Biochemist: The target is the bacterial 23S rRNA (cytosine(1962)-C(5))-methyltransferase RlmI, or possibly one domain of it: MQVTLARTIEVKQAWMAKDEAVIYFGYQNHKSLFQKLLREFKEHKDFKDGYRLVTSNLPIINIKLFDEFLVWRTSNKYKR

The starting antibody Fv, numbered sequentially along each chain, is: VH: QVQLVQSGAEVKKPGASVKVSCKASGYTFTHYFMHWVRQAPGQGLEYMGWIHFDSGNTNYAQKFQGRVTMTRDTSISTVYMEVRRLRSDDTAVYYCATFLVGSHVWGQGTLVTVSS VL: DIVMTQSPSSLSASVGDRVTITCRASQNINIYLHWYQHEPGKAPKLLIYAASSLGGGVTSRFSGSGSGTDFTLTISTLQPEDFATYYCLQIKSSTSTFGGGTKVDIK

The predicted pose of the binder on its target:
Amino acid sequence: MQVTLARTIEVKQAWMAKDEAVIYFGYQNHKSLFQKLLREFKEHKDFKDGYRLVTSNLPIINIKLFDEFLVWRTSNKYKR
Amino acid sequence: QVQLVQSGAEVKKPGASVKVSCKASGYTFTHYFMHWVRQAPGQGLEYMGWIHFDSGNTNYAQKFQGRVTMTRDTSISTVYMEVRRLRSDDTAVYYCATFLVGSHVWGQGTLVTVSS
Amino acid sequence: DIVMTQSPSSLSASVGDRVTITCRASQNINIYLHWYQHEPGKAPKLLIYAASSLGGGVTSRFSGSGSGTDFTLTISTLQPEDFATYYCLQIKSSTSTFGGGTKVDIK
Repeated sequence: MQVTLARTIEVKQAWMAKDEAVIYFGYQNHKSLFQKLLREFKEHKDFKDGYRLVTSNLPIINIKLFDEFLVWRTSNKYKR
Repeated sequence: QVQLVQSGAEVKKPGASVKVSCKASGYTFTHYFMHWVRQAPGQGLEYMGWIHFDSGNTNYAQKFQGRVTMTRDTSISTVYMEVRRLRSDDTAVYYCATFLVGSHVWGQGTLVTVSS
Repeated sequence: DIVMTQSPSSLSASVGDRVTITCRASQNINIYLHWYQHEPGKAPKLLIYAASSLGGGVTSRFSGSGSGTDFTLTISTLQPEDFATYYCLQIKSSTSTFGGGTKVDIK
């Protein structure tokens, strides 16, 4: 596993509506993959707090946690 | 401080192929999609397509279908873009670019000159 | 293919001027649009993503607005370092397309 030393800063968490997050992370041309990743994210024991429903129709995503989830997932891709 | 470093300029004859490399340095886990864009002399920017680092999946603009192949080697954080059956109007600067937390990081560009 | 019509193709302005550049999409692209700055001899730089969101490290003199088919890039107070060619890019379809560009010359 590759470990990256990250600076921890206590800052206001950035949250983004799901539809903007698709663009922010560059998945606009592979939305089915984004949906799969989001399901894994919201069900992950360490990352699930980064997913909220403001209303039943408005999922929002913690951008920092989702970025960390993607890094974590890539790092674990080759475990087997 | 992510950098994309591309291979050097190339001179090719019509009908040949060119393969441009794009190596990411400094940060490898945030390169989810690598995009390729070119600019011919006196022309605007032209989008070519993308490759997804993890899966190797690709999508090419229709103009380039059948002539362009993108591949990657995740062990050295490198993407390759090959254009086959080159024509003189393929003369351009070719750029790789990726998204990093809502922004593109671009390579320095690779000049490919196609002349007889 | 989605055609992006960018206007004007070129303009000249003085330092301190407010500059606006427009792109019109041939069909509804929602907010799936980026703006780029391109200086000769350098790689393009992302200014605005998703129509109105400021790119990382981009000065707040740049702003984007619009949705659907009509989009605007604004430079509130033109500076000498802002002369460049500006491009919009639609990212709605799998085959993204750039606008034709707007060259901004500073007098």

Structural biologist: Every structure and outcome here comes from computation, and none has been measured.

Biochemist: The first mutant has heavy-chain changes H:F29→Y and H:F99→T. H:F29 packs against the target's V71 and T74, while H:F99 grazes its G26. Would it be predicted to bind less well than the start?

Structural biologist: No, it is predicted to do about as well, so the start remains the current lead. The mutant has no reliable pose to interpret.

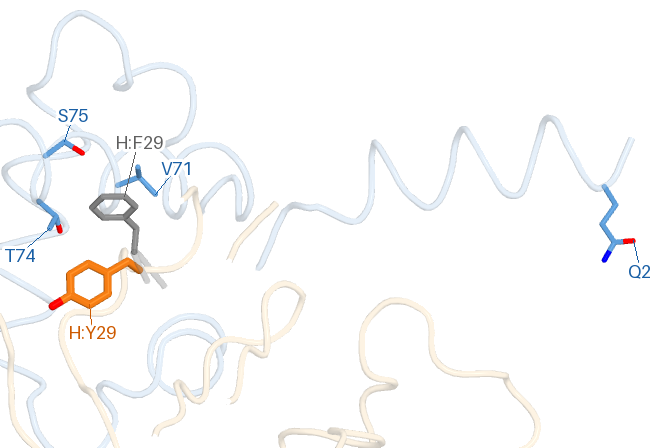
H:F29→Y near target V71 and T74, with the old side chain gray, the new one orange and target residues blue. Dashes in these pictures mark polar contacts in a single prediction; some don't hold up in repeat predictions, and the text doesn't count them.

Biochemist: How would H:F29→I, H:Y32→L, H:D54→S and H:F99→L alter predicted engagement? H:Y32 rests on target L70, and H:D54 skims T74 and K77.

Structural biologist: Predicted engagement weakens, with no dependable pose. Replacing aromatic rings with smaller side chains may cost packing.

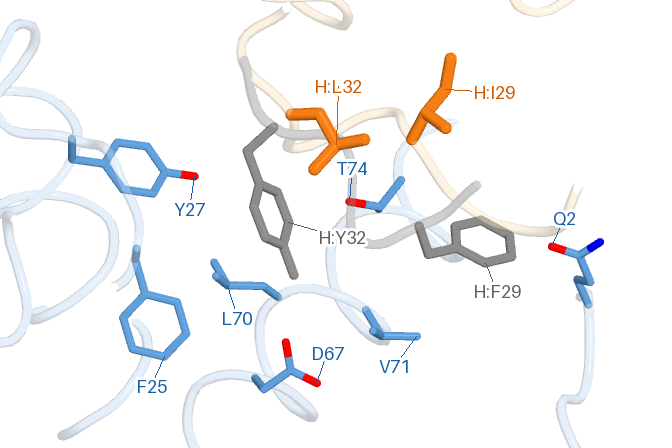
H:Y32→L and H:F29→I overlaid on the earlier pose, near target L70, V71 and T74.

Biochemist: Characterise H:D54→F with light-chain changes L:H34→G, L:Y49→F and L:A50→S. L:H34 brushes target I23, L:A50 sits against it, and framework residue L:Y49 contacts Y24.

Structural biologist: Unfavourable: predicted binding suffers. The pose is too uncertain to say which change matters.

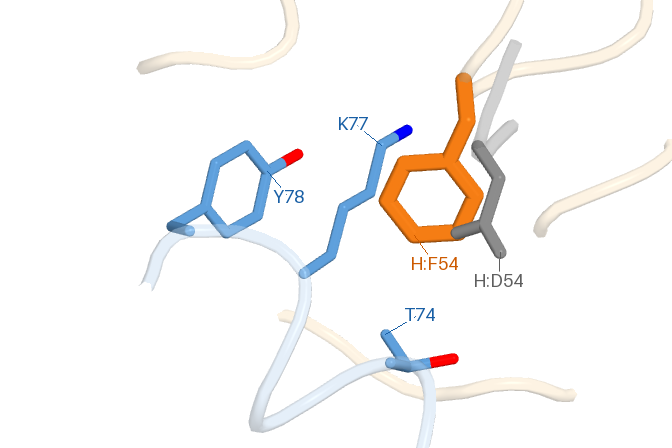
H:D54→F overlaid on the earlier pose, near target T74, K77 and Y78.

Biochemist: Are L:H34→F and L:I91→G expected to increase affinity? The histidine hardly reaches target I23, and the isoleucine, in CDR-L3, packs against Q28.

Structural biologist: Yes, a large increase is expected, and this becomes the current lead. L:F34 packs against I23 and Q28, and the L:G91 backbone hydrogen-bonds to K31. The pose shifts: H:D54 forms a salt bridge with K77, L:I31 meets D19, and L:Y49 reaches I23. Glycine may make room for a closer fit around the phenylalanine, though neither change is tested alone.

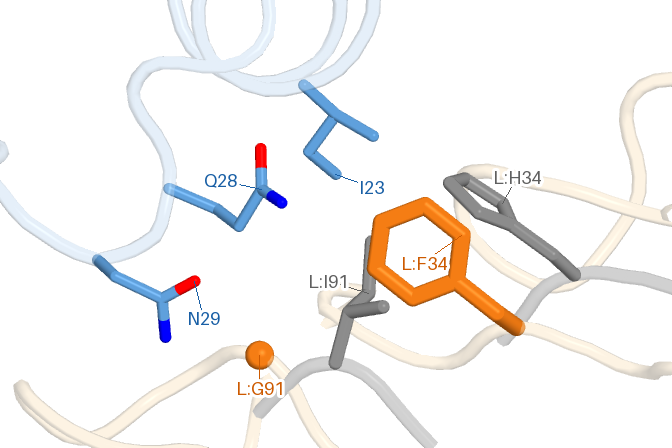
L:I91→G and L:H34→F near target I23, Q28 and N29.

Biochemist: Take H:H31→Y, L:Y32→M, L:G91→M and L:K92→M. H:H31 lies on target L70, L:Y32 covers I23, Q28 and K31, and the L:G91 and L:K92 backbones bond to K31. Is this predicted to be the better binder?

Structural biologist: No, it is predicted to be far worse, with no trustworthy pose. Flexible methionines may fit poorly where a flat ring and a glycine sit.

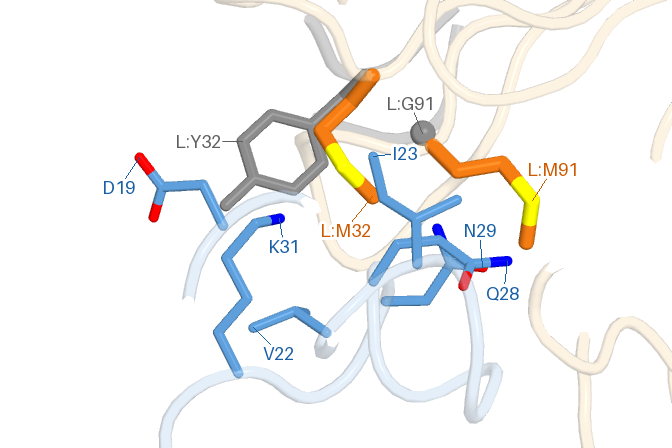
L:Y32→M and L:G91→M overlaid on the earlier pose, near target I23, Q28 and K31.

Biochemist: L:Y49 now lies across target E20, I23 and Y24, and L:G91 bonds to K31. Do L:Y49→L and L:G91→D give better predicted affinity than the current lead?

Structural biologist: No, predicted affinity is much poorer, and the pose is unresolved. Leucine offers that helix less surface, and aspartate may crowd the glycine's space.

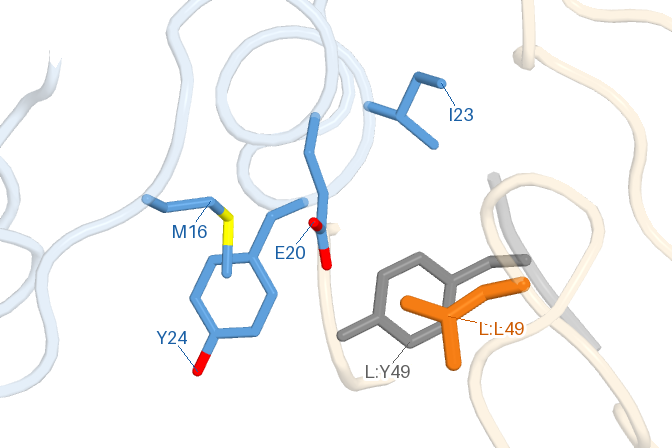
L:Y49→L overlaid on the earlier pose, near target E20, I23 and Y24.

Biochemist: Would the mutant with H:T30→D, H:F99→Y, L:A50→Q and L:G91→D be predicted to bind less well? H:T30 contacts target T74 and Y78, H:F99 skirts Y24 to G26 and Q28, and L:A50 grazes E20 and I23.

Structural biologist: Yes, far less well in the prediction, which settles on no pose. Aspartate at L:91 recurs, but the other changes could contribute.

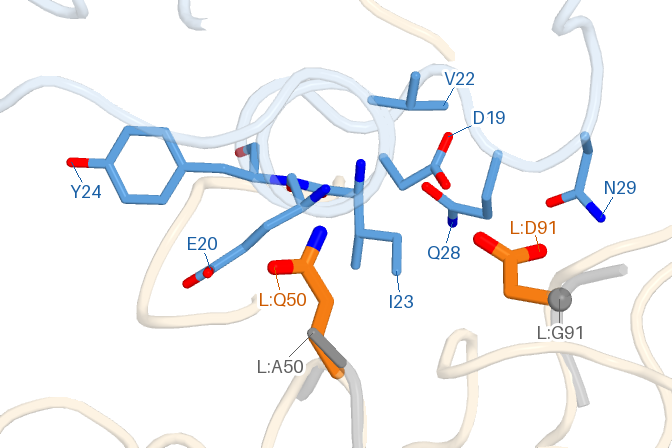
L:A50→Q and L:G91→D overlaid on the earlier pose, near target E20, I23 and Q28.

Biochemist: What do H:F99→W and L:S94→G do to modelled engagement? H:F99, in CDR-H3, makes only glancing contacts, as does L:S94 with target N29.

Structural biologist: They weaken it greatly in the model, leaving the pose uncertain. Such light contacts don't explain the loss.

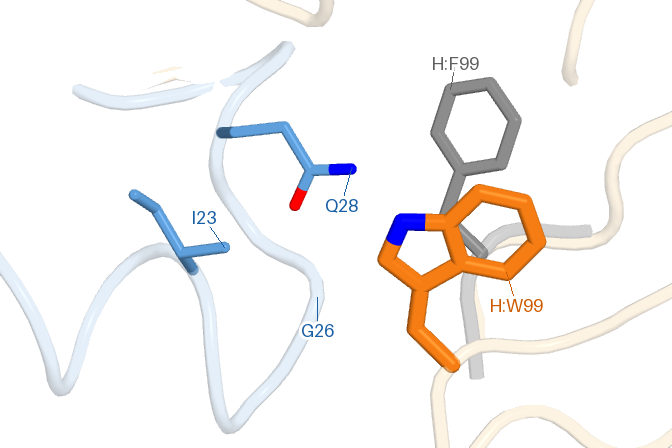
H:F99→W near target I23, G26 and Q28.

Biochemist: How would you rate H:F99→G, H:G102→R, L:F34→D and L:S94→Y? H:G102 just reaches target Y24, and L:F34 presses on I23 and Q28.

Structural biologist: Strongly unfavourable for predicted binding, without a reliable pose. Burying aspartate beside I23 could be costly, as could fitting arginine into a glycine's place.

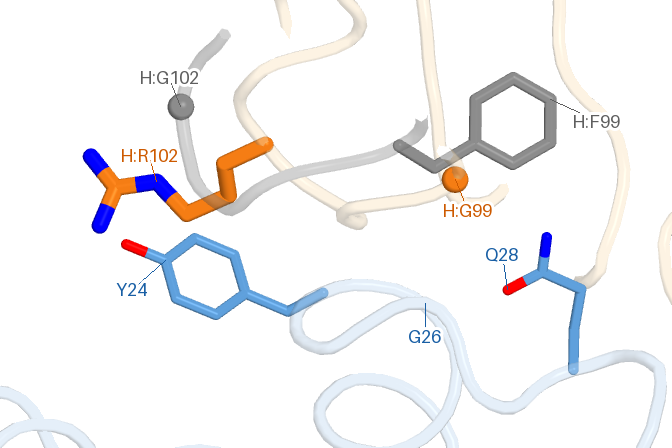
H:F99→G and H:G102→R overlaid on the earlier pose, near target Y24, G26 and Q28.

Biochemist: Is higher affinity expected from L:Y32→E and L:G91→Y? Both original residues contact target K31, and the tyrosine also covers I23 and Q28.

Structural biologist: No, a large decrease is expected, and no clear pose emerges. Glutamate could pair with a lysine, but probably cannot replace the ring's packing. Bulk at L:91 may also hurt.

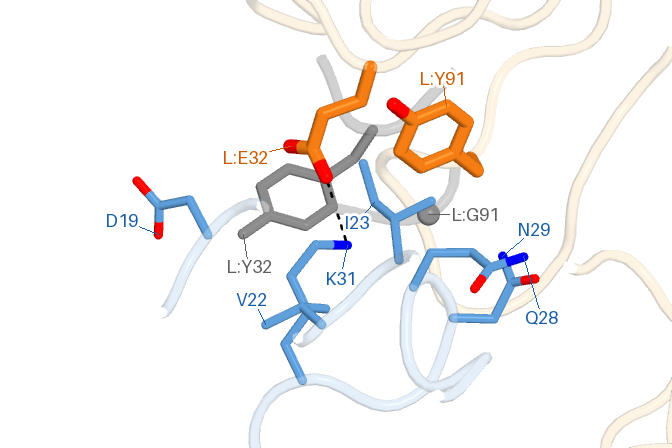
L:Y32→E and L:G91→Y near target I23, Q28 and K31.

Biochemist: Is the mutant with L:Y32→M, L:F34→H, L:G91→M and L:K92→M predicted to be better? These positions together hold target I23, Q28 and K31.

Structural biologist: No, predicted much worse, with its placement uncertain. The same methionines fared badly with L:F34 present, so restoring histidine need not be the cause.

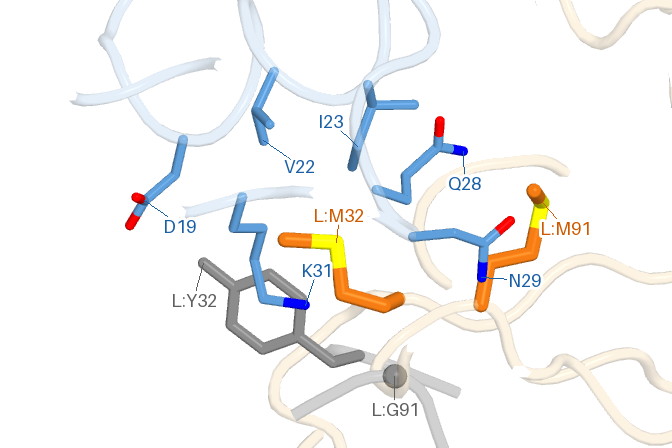
L:Y32→M and L:G91→M near target I23, Q28 and K31.

Biochemist: Neither H:N57 in CDR-H2 nor H:L100 in CDR-H3 touches the target consistently. Do H:N57→S and H:L100→A improve computed affinity?

Structural biologist: Yes, predicted affinity is better, making this the current lead. H:A100 packs against target F25, while H:S57 still has no stable contact. The smaller alanine may let its loop settle closer, though serine could help indirectly.

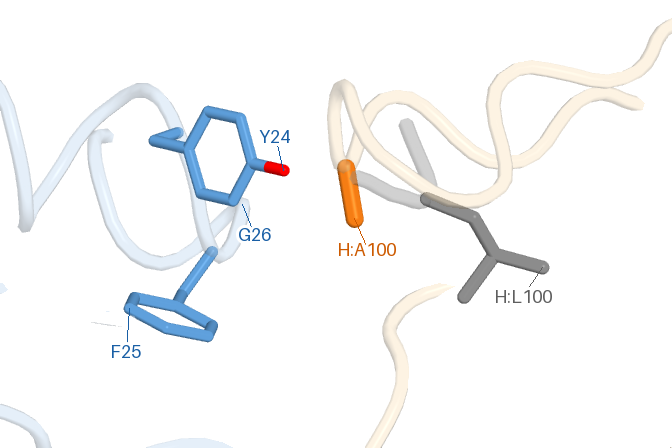
H:L100→A near target Y24, F25 and G26.

Biochemist: Consider H:T30→F, H:H52→F, L:Y49→W and L:S93→G. H:T30 now only brushes target T74, and H:H52 contacts L33. L:Y49 lies over E20, I23 and Y24, hydrogen-bonding to E20, and the L:S93 backbone bonds to N29. Would this mutant be expected to bind less well?

Structural biologist: No, it is predicted to bind better and becomes the current lead. H:F30 packs against T74 and Y78, H:F52 adds Y27, and L:W49 extends to M16 but drops the E20 hydrogen bond. L:G93 keeps the N29 bond. Elsewhere, H:D54 gains a backbone hydrogen bond with Y78, while L:I31 leaves D19 and L:S53 loses its bond to E20. Broader aromatic packing plausibly outweighs those losses, though the credit can't be divided.

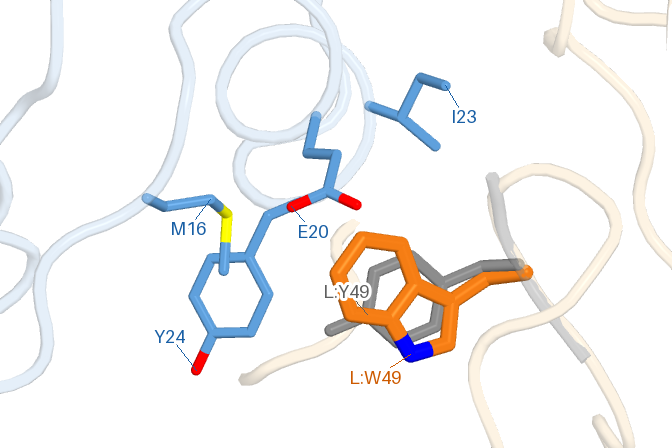
L:Y49→W near target M16, E20, I23 and Y24.

Biochemist: H:F52 sits against target Y27 and L33, and L:A50 skims I23. How would H:F52→K and L:A50→Y affect predicted engagement?

Structural biologist: Modelled engagement weakens sharply, with no firm pose. Lysine probably suits that hydrophobic patch poorly, and tyrosine may be too large beside the helix.

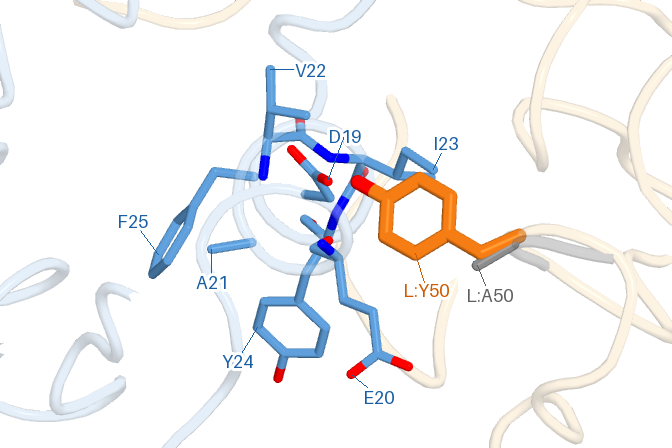
L:A50→Y overlaid on the earlier pose, near target E20, I23 and Y24.

Biochemist: Characterise H:A100→I with L:G91→Y. The alanine contacts target F25, and the glycine now lightly touches Q28, N29 and K31.

Structural biologist: Very unfavourable for predicted binding. H:I100 keeps F25, and L:Y91 packs against I23 and Q28, with a backbone hydrogen bond to Q28. H:Y27 gains V71 and H:H31 gains T74. However, H:F52 loses target Y27, H:D54 its backbone bond with Y78, and L:Y32 its contact with V22. The added bulk seems to make local contacts while disturbing the wider fit.

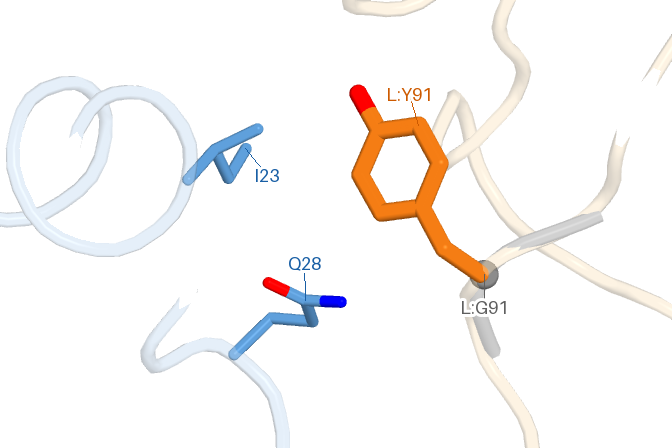
L:G91→Y near target I23 and Q28, with the old binder overlaid on the new pose.

Biochemist: Are H:F33→Y, L:F34→Y, L:A50→G and L:S94→G expected to raise affinity? H:F33 packs against target Y27, H30 and L33, and L:F34 against I23 and Q28. The others graze I23 and N29, respectively.

Structural biologist: No, a steep decrease is expected, with no dependable pose. The added hydroxyls may be buried without partners, or the glycines may loosen their loops.

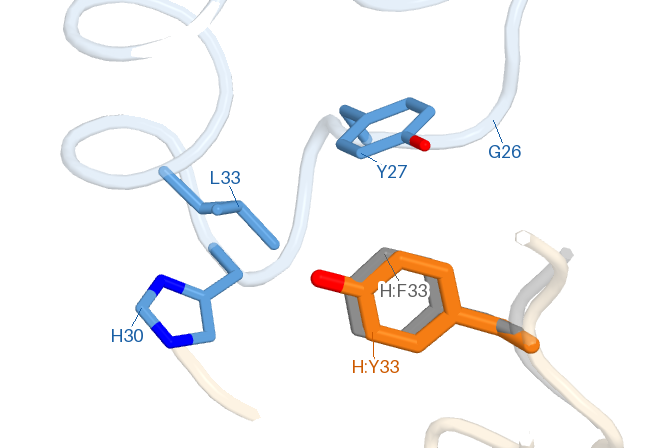
H:F33→Y overlaid on the earlier pose, near target Y27, H30 and L33.

Biochemist: Which design comes out best overall?

Structural biologist: The current lead, carrying H:T30→F, H:H52→F, H:N57→S, H:L100→A, L:H34→F, L:Y49→W, L:I91→G and L:S93→G. It is predicted to bind far better than the start, with a confidently modelled interface. Its sequence is: VH: QVQLVQSGAEVKKPGASVKVSCKASGYTFFHYFMHWVRQAPGQGLEYMGWIFFDSGSTNYAQKFQGRVTMTRDTSISTVYMEVRRLRSDDTAVYYCATFAVGSHVWGQGTLVTVSS VL: DIVMTQSPSSLSASVGDRVTITCRASQNINIYLFWYQHEPGKAPKLLIWAASSLGGGVTSRFSGSGSGTDFTLTISTLQPEDFATYYCLQGKGSTSTFGGGTKVDIK

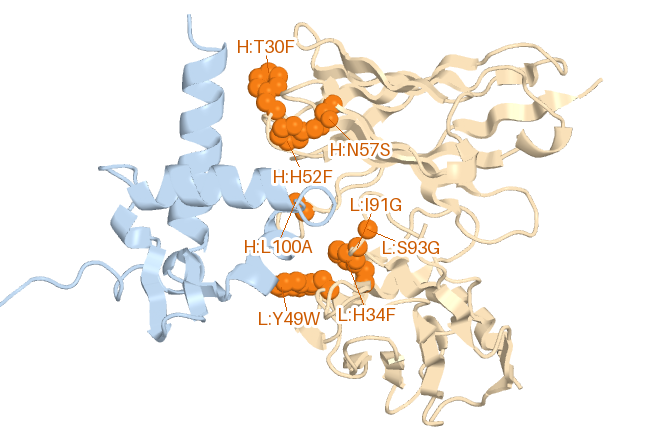
The final complex, with the target pale blue, the binder pale orange and side chains differing from the start as orange spheres.

Biochemist: What does this target want from a binder?

Structural biologist: The predictions favour aromatic packing, with small residues nearby. L:Y32, L:F34 and L:W49 surround target I23, with the tryptophan reaching M16 and Y24. H:F33, H:W50 and H:F52 cover the patch formed by Y27, H30 and L33, and H:F30 covers T74 and Y78. The acidic H:D54 pairs with K77.

Small side chains are favoured at L:91 and at H:100, beside F25. Backbone hydrogen bonds tie H:H31 to Y27, H:V101 to Y24, L:K92 to K31 and L:G93 to N29.

The predictions argue against bulk at L:91, L:50 or H:100, against charged replacements for the packing rings, and against replacing H:F99 casually despite its light contacts. Because every mutant combines changes, these preferences are inferences about each position.